Biochemist: The target is a DUF7674 domain-containing protein from Sphingobacteriaceae, or possibly one domain of it: MNKINQDEIPDIISAEIPEIKREISELSRENLAGALQVVVSYIRDRITVHEIAKVIYSISLVGWIYNCGNERVKDLIENLFVRSFNGMRKLCSQYEWGLIEKRIPIKLLTVYTKQQY

The starting binder is a nanobody: QVQLVESGGGSVQAGGSLRLSCAASGTTDILYAMGWFRQAPGKEREGVAALKVLSGSTYYADSVKGRFTVSLDNAKNTVYLQMNSLKPEDTALYYCAAKSRFRGRMLSPSSYNYWGQGTQVTVSA

Predicted complex (target, then binder):
Amino acid sequence: MNKINQDEIPDIISAEIPEIKREISELSRENLAGALQVVVSYIRDRITVHEIAKVIYSISLVGWIYNCGNERVKDLIENLFVRSFNGMRKLCSQYEWGLIEKRIPIKLLTVYTKQQY
Amino acid sequence: QVQLVESGGGSVQAGGSLRLSCAASGTTDILYAMGWFRQAPGKEREGVAALKVLSGSTYYADSVKGRFTVSLDNAKNTVYLQMNSLKPEDTALYYCAAKSRFRGRMLSPSSYNYWGQGTQVTVSA
Repeated sequence: MNKINQDEIPDIISAEIPEIKREISELSRENLAGALQVVVSYIRDRITVHEIAKVIYSISLVGWIYNCGNERVKDLIENLFVRSFNGMRKLCSQYEWGLIEKRIPIKLLTVYTKQQY
Repeated sequence: QVQLVESGGGSVQAGGSLRLSCAASGTTDILYAMGWFRQAPGKEREGVAALKVLSGSTYYADSVKGRFTVSLDNAKNTVYLQMNSLKPEDTALYYCAAKSRFRGRMLSPSSYNYWGQGTQVTVSA
């Protein structure tokens, strides 16, 4: 089973979320934490303009990266991206968060749930 | 490990229709894309249609645009190929394929790392 390499992640994010391609291109390719922060900022911006489908898609993309990534990639997603879920939730109405939460990839949702205890 | 099982091939007269199915099983949460490829005797395997699993974006060879439709049932992890207005030139062994890698073109066989056994489609004049 082939997994993605950490250095592919900026290209994956740029291809799948073209709206942030320029911001991603300004980071060094080793800066995965920075790339994930750009995705978090994008998601927060999409919530404020109520583009919930784009939020759900962006979270599902990070979920796929999590499934395919090595231990370092998984650790960064857990400790940076999933840790950001509470901040995202605070920007949502209860209805909007309900829509998003139902579509969070199961492995990310499991991490989020464990982090609340 | 991902396993792919095709069904739905057969013989049809030109102008007819067939629908192919491909059920995916195993660790399907690593899949980036799924698609259909075909190989006629003496020819290289070529891409027919594919889609990205997460976005549903579709890709078609020029020779099948407007006639073939690829779709995905996420609940069943099953990809379909609806083939309409079939021509004798569509006669080939059709393969379902999936990729877990980001790199590579969507209709390039070399980009795909999981393959079904193939199902024959024969279109008579």

Where do they meet?

Structural biologist: On a mostly helical surface. All the structures and binding effects here come from computation, not from experiment. Numbering runs sequentially along each chain, without an antibody scheme.

The target presents Y57, S60, L61, W64, N67 and C68, alongside D11, I12, A15 and E16, with K3 in a loop and K107 nearby. The binder's CDR1 lies against W64 and N67, its D29 pairing with target K107. CDR2 covers the stretch from Y57 to W64. From CDR3, F102 rests on target D11, I12 and A15, and R103 pairs with E8 and D11.

Biochemist: What does I to E at position 30, in the binder's CDR1, do?

Structural biologist: It is predicted to boost binding. I30 lies against target M1, N67 and C68. E30 keeps C68 and the backbone hydrogen bond to W64, but trades M1 and N67 for K3. An acid near that lysine plausibly suits this polar edge. The design becomes the current lead.

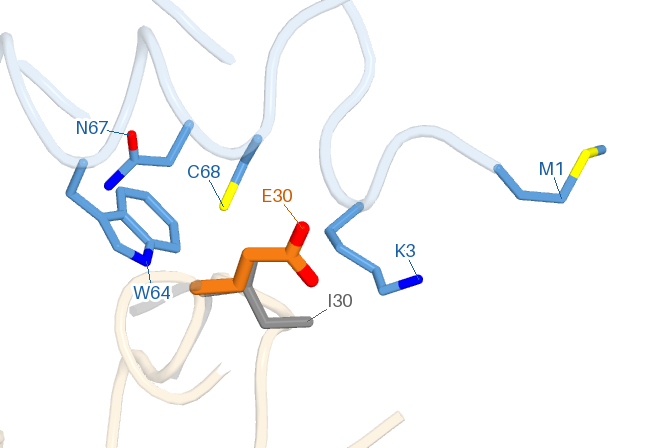
I to E at position 30 near target M1, K3, W64, N67 and C68, with the old side chain gray, the new one orange and target residues blue. Throughout, dashed lines are the polar contacts of just the one model drawn; the text counts only contacts that most of the models share.

Biochemist: And Y to V at position 32, also in CDR1?

Structural biologist: Predicted binding is sharply reduced. Y32 hydrogen-bonds to target E16 and lies against both E16 and W64. With valine, no reliable bound arrangement emerges. It lacks the ring's reach and the hydroxyl, so it probably cannot span those partners.

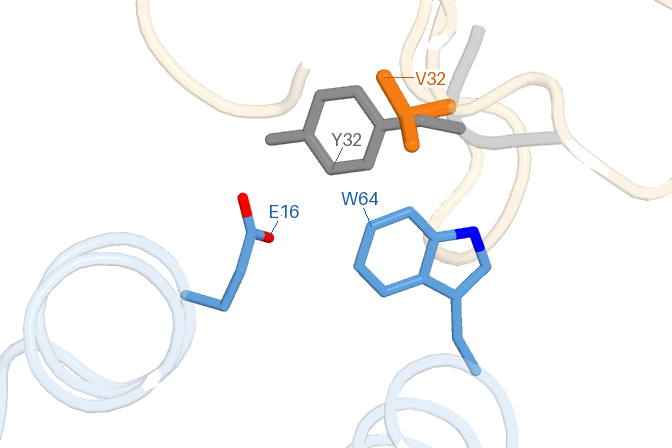
Y to V at position 32, with target E16 and W64.

Biochemist: What about Y to F at position 32, with R to H at position 103 and Y to L at position 114 in CDR3?

Structural biologist: That comes out far behind in the prediction. F32 still meets target W64 but loses E16. H103 hydrogen-bonds to E8, giving up the arginine's salt bridges to E8 and D11, and position 114 loses a faint touch on K3. Weaker pairing with the target's acids is a likely cause, though I cannot apportion it.

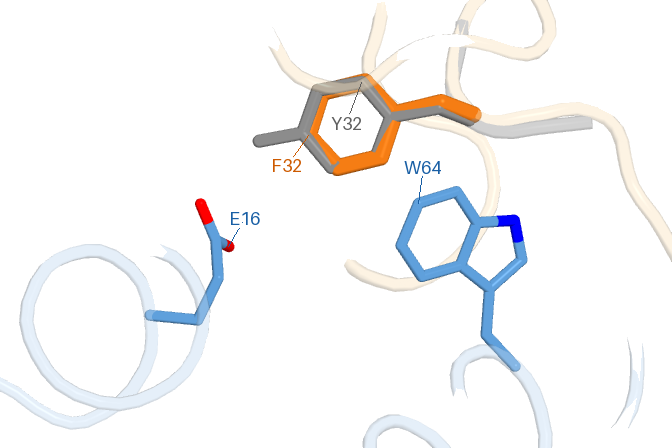
Y to F at position 32, with target E16 and W64.

Biochemist: Take D to L at position 29, S to R at position 55 and R to Y at position 103.

Structural biologist: It ranks much worse, and its placement is uncertain. The substitutions remove the charges that pair binder D29 with target K107 and binder R103 with E8 and D11. They also put a long cation where S55 sits against target Y57. Any of these could contribute.

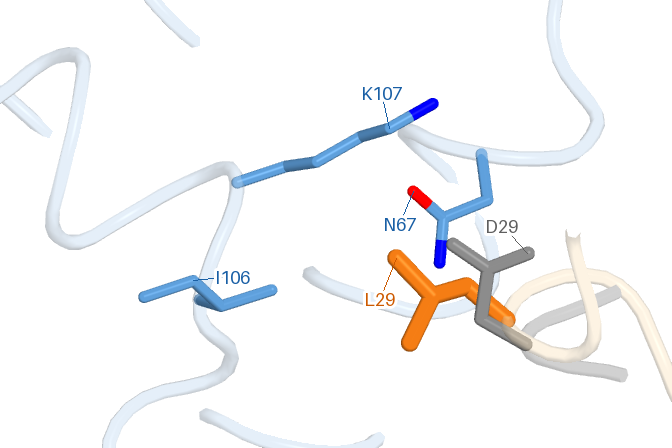
D to L at position 29, with target N67, I106 and K107.

Biochemist: How does Y to V at position 32 fare alongside Y to G at position 114?

Structural biologist: It is a far poorer predicted binder, with no dependable docking. Binder Y114 only grazes target K3, and V32 alone gives a similar result, so this says little about the glycine.

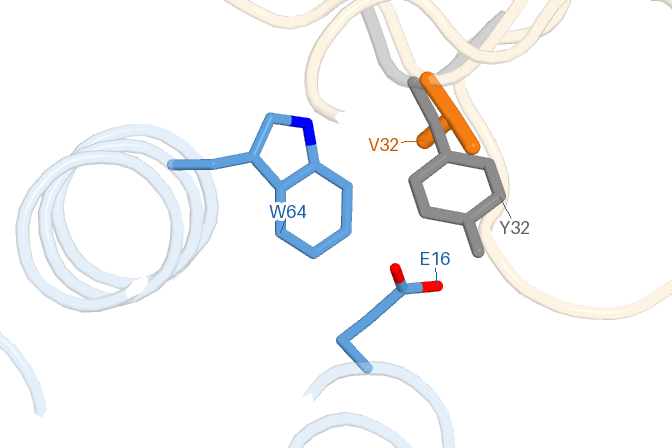
Y to V at position 32, shown with target E16 and W64.

Biochemist: What happens with L to F at position 54 in CDR2 and R to Q at position 101 in CDR3?

Structural biologist: Predicted binding is improved. In the current lead, L54 touches target S60, L61 and W64, and F54 adds Y57. Binder K52 also gains a hydrogen bond to Y57, although binder R103 loses E8. Position 101 stays marginal. The larger ring may fill this aromatic and aliphatic patch better, but this design cannot separate the substitutions. Both carry forward.

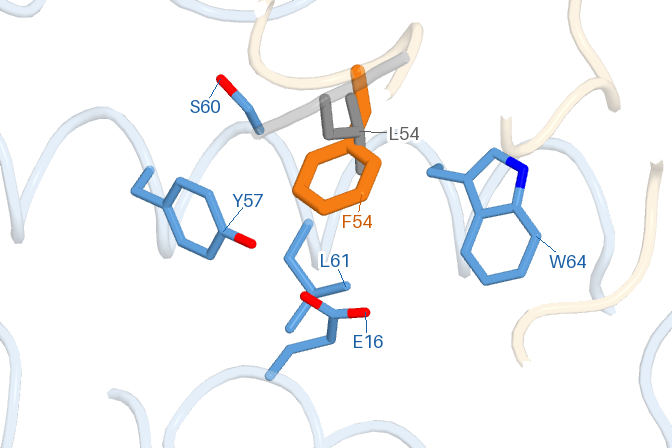
L to F at position 54, with target E16, Y57, S60, L61 and W64.

Biochemist: Then T to V at position 28, S to T at position 57 and S to Y at position 100, one in each CDR?

Structural biologist: The design comes out ahead in the prediction and becomes the current lead. Before and after, binder position 28 has no consistent partner, 57 only brushes target Y57, and 100 only brushes W64. Binder E30 picks up N67, but the contacts do not really explain the gain.

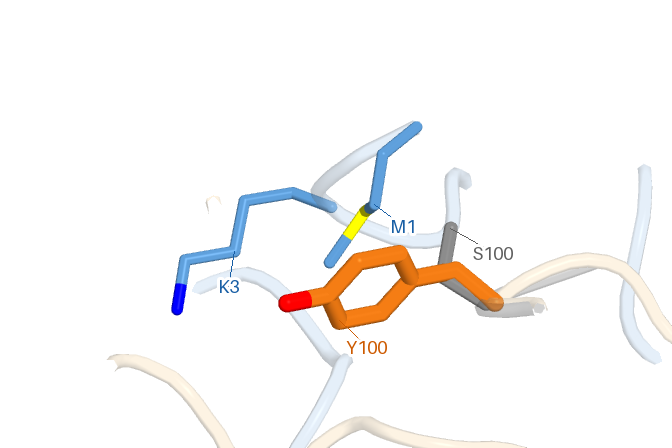
S to Y at position 100, with target M1 and K3.

Biochemist: How about L to F at position 31 with Y to L at position 32?

Structural biologist: That is predicted to diminish binding greatly. F31 keeps the backbone hydrogen bond to target W64, which needs no particular side chain. L32 touches W64 but loses E16. Binder F102 gains E16, while E30 loses C68 and the salt bridge it makes with K3 in the current lead, and K52 loses its bond to Y57. I suspect the missing tyrosine, though F31 may contribute.

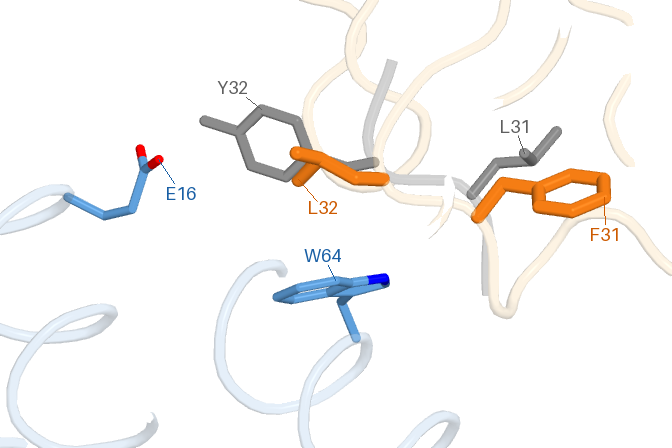
Y to L at position 32 and L to F at position 31, with target E16 and W64.

Biochemist: Consider Y to F at position 32, F to L at position 54 and S to H at position 55.

Structural biologist: It ranks far worse. F32 lies against target E16 and W64, but without a hydroxyl it cannot make the hydrogen bond to E16. L54 loses S60, and binder K52 loses its bond to Y57. H55 meets Y57 as the serine does. The damage could come from several places.

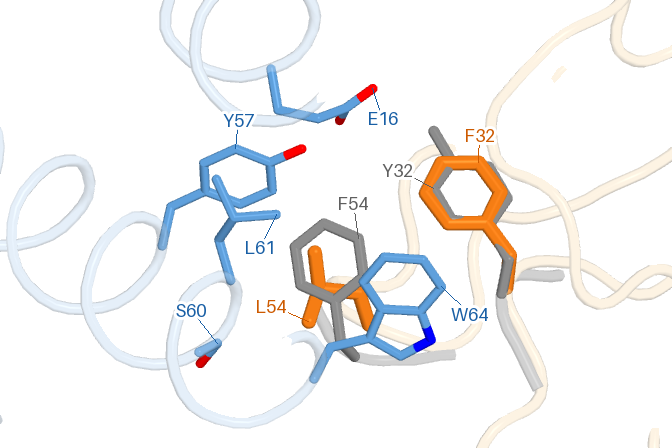
F to L at position 54 and Y to F at position 32, with target E16, Y57, S60, L61 and W64.

Biochemist: And F to L at position 54 by itself?

Structural biologist: Predicted binding is greatly reduced. Leucine keeps target S60, L61 and W64 but no longer reaches Y57. The hydrogen bond from binder K52 to Y57 and the salt bridge from E30 to K3 go too. This isolates the phenylalanine's value in the current lead, and suggests that its ring helps seat the neighboring contacts.

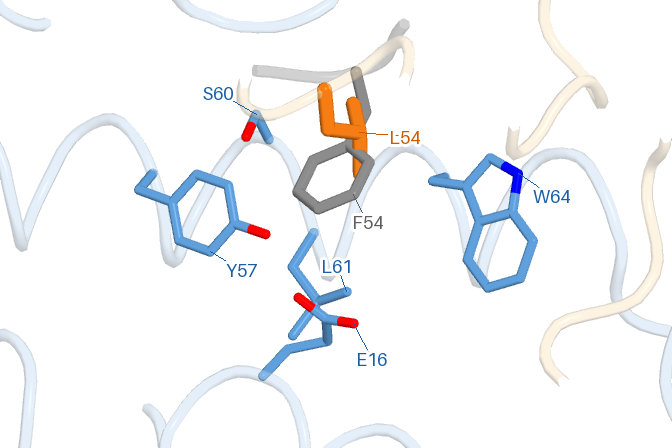
F to L at position 54, with target E16, Y57, S60, L61 and W64.

Biochemist: What does K to L at position 52, in CDR2, do?

Structural biologist: It gives a poorer predicted binder. K52 forms a salt bridge with target E16 and a hydrogen bond to Y57, whereas leucine merely skims both. The lysine's charged tip seems to be what this spot rewards.

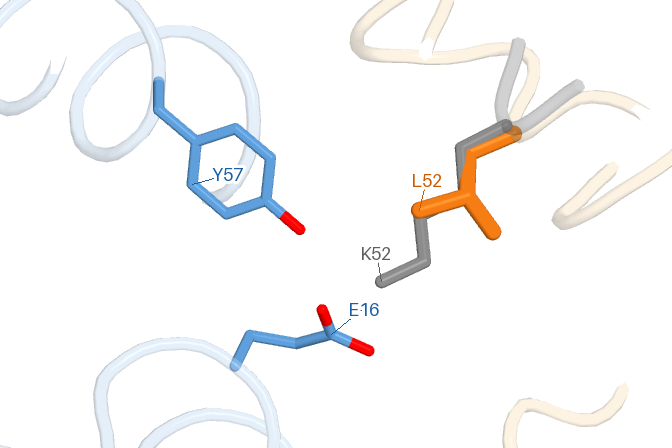
K to L at position 52, with target E16 and Y57.

Biochemist: Suppose we combine E to S at position 30, Y to W at position 32 and K to S at position 52.

Structural biologist: That falls far behind in the prediction, with no trustworthy binding geometry. The serines cannot replace the salt bridges to target K3 and E16, and tryptophan is bulkier than tyrosine, with its hydrogen-bond donor placed differently. Disturbing both partners of E16 together may be especially costly.

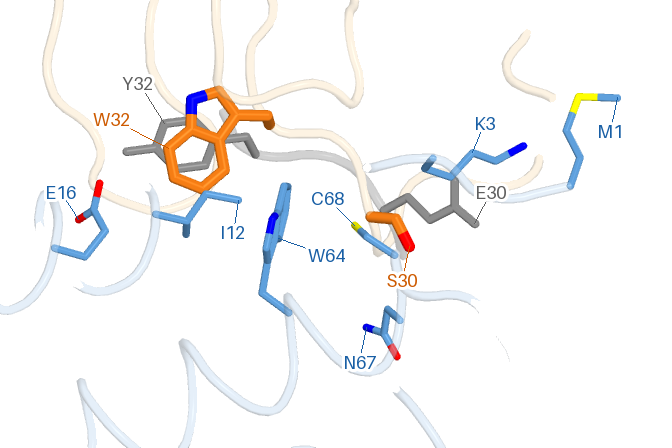
E to S at position 30 and Y to W at position 32, with target M1, K3, I12, E16, W64, N67 and C68.

Biochemist: What of L to V at position 31, Y to F at position 32 and F to I at position 102?

Structural biologist: The design ranks much worse. V31 retains the backbone bond to target W64, but F32 again lacks the hydrogen bond to E16. I102 keeps I12 and picks up W64, giving up D11 and A15, and binder E30 loses N67. A flat ring may cover the helix around I12 better, though position 102 is never changed alone.

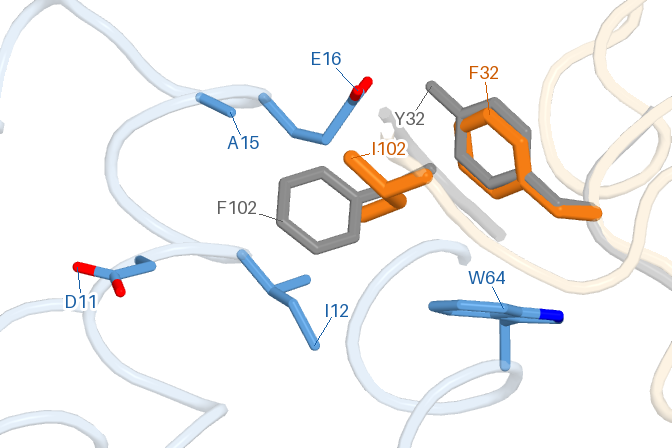
F to I at position 102 and Y to F at position 32, with target D11, I12, A15, E16 and W64.

Biochemist: And D to N at position 29, Y to H at position 32 and K to T at position 52?

Structural biologist: Predicted binding is heavily reduced, and the binder has no clear placement. All the new residues are polar, but asparagine lacks the charge to pair with target K107, and histidine and threonine are shorter than the residues that reach E16. Polarity alone appears insufficient.

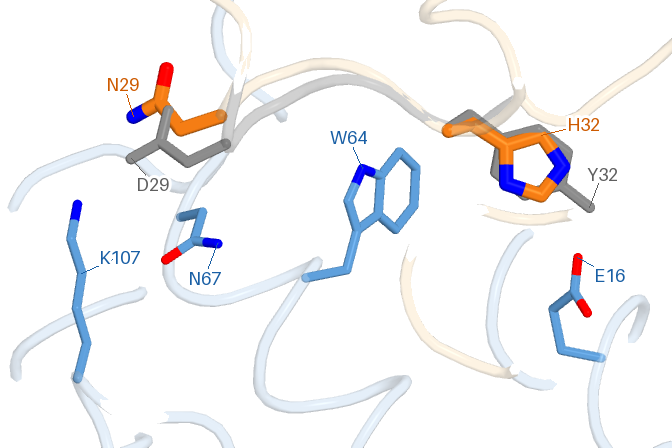
Y to H at position 32 and D to N at position 29, overlaid on the earlier design's pose, with target E16, W64, N67 and K107.

Biochemist: How does E to M at position 30 do with F to N at position 54?

Structural biologist: It is a much poorer predicted binder, and the complex is too uncertain to read contacts from. Methionine cannot form a salt bridge with target K3, and small, polar asparagine seems ill suited to L61 and W64. Their separate effects are unknown.

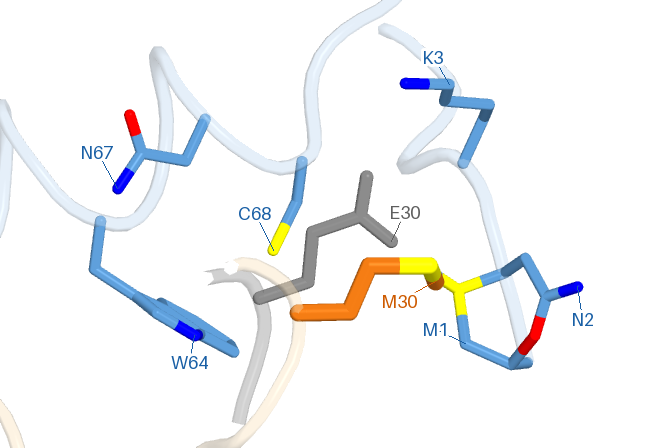
E to M at position 30, overlaid on the earlier design's pose, with target M1, N2, K3, W64, N67 and C68.

Biochemist: What about E to S at position 30 with F to L at position 54?

Structural biologist: This is predicted to diminish binding severely. S30 keeps target N67 and the backbone bond to W64 but loses K3 and C68. L54 loses W64, binder Y32 lies less closely against E16, and K52 loses its bond to Y57. Since L54 alone causes a large predicted drop, the serine's share is unclear.

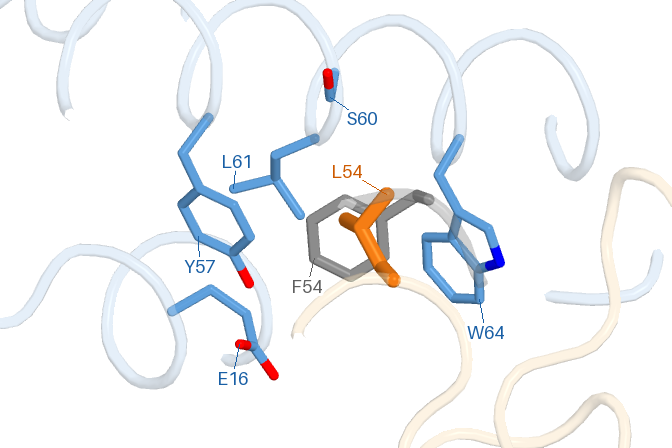
F to L at position 54, shown with target E16, Y57, S60, L61 and W64.

Biochemist: And S to G at position 55?

Structural biologist: Predicted binding is essentially unchanged. S55 rests against target Y57, while glycine instead makes a backbone hydrogen bond to S60. Binder F54 gains E16, and E30 sits closer to K3 but loses N67. The exchanges may roughly cancel, and the current lead keeps its serine.

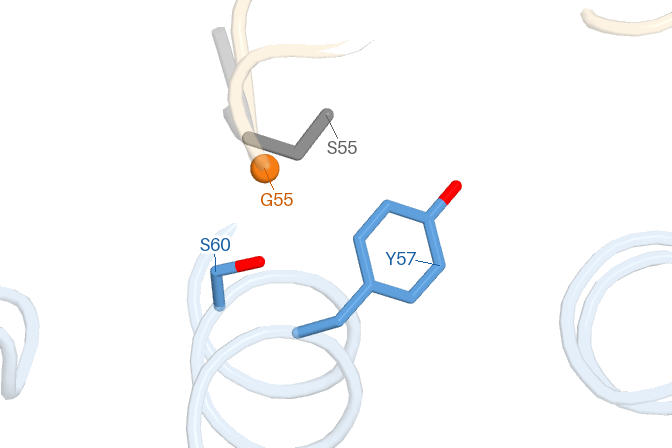
S to G at position 55, with target Y57 and S60.

Biochemist: Which design is best overall?

Structural biologist: The one carrying V28, E30, F54, T57, Y100 and Q101. It ranks far better than the start, with a confidently predicted interface: QVQLVESGGGSVQAGGSLRLSCAASGTVDELYAMGWFRQAPGKEREGVAALKVFSGTTYYADSVKGRFTVSLDNAKNTVYLQMNSLKPEDTALYYCAAKYQFRGRMLSPSSYNYWGQGTQVTVSA

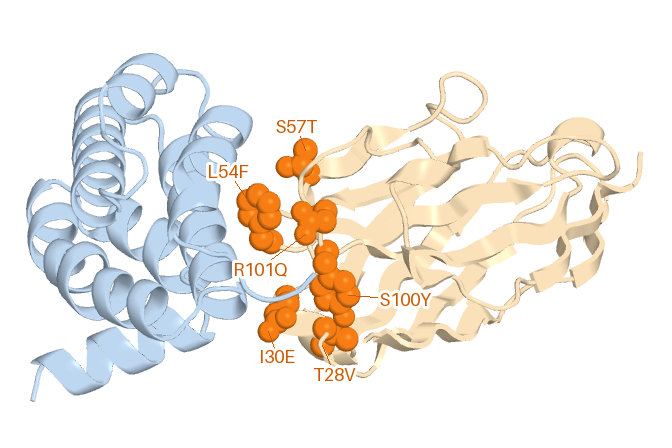
The whole final complex, with the target pale blue, the binder pale orange and the side chains that differ from the start as orange spheres.

Biochemist: So what does this target want from a binder?

Structural biologist: The predictions favor aromatic rings around target W64, bordered by matched charges. Single substitutions give the clearest support: phenylalanine at binder position 54 across Y57, S60, L61 and W64, tyrosine at 32 and lysine at 52 both engaging E16, and glutamate at 30 near K3. Binder D29 with target K107, F102 on the I12 helix and R103 with D11 complete the interface, though those positions change only in combinations. Position 31 contributes through its backbone, and 55 accepts serine or glycine.

The predictions argue against shrinking F54, swapping the charge of K52 for a hydrophobic side chain, or replacing Y32. Every design without that tyrosine ranks far worse, although only valine is tested alone.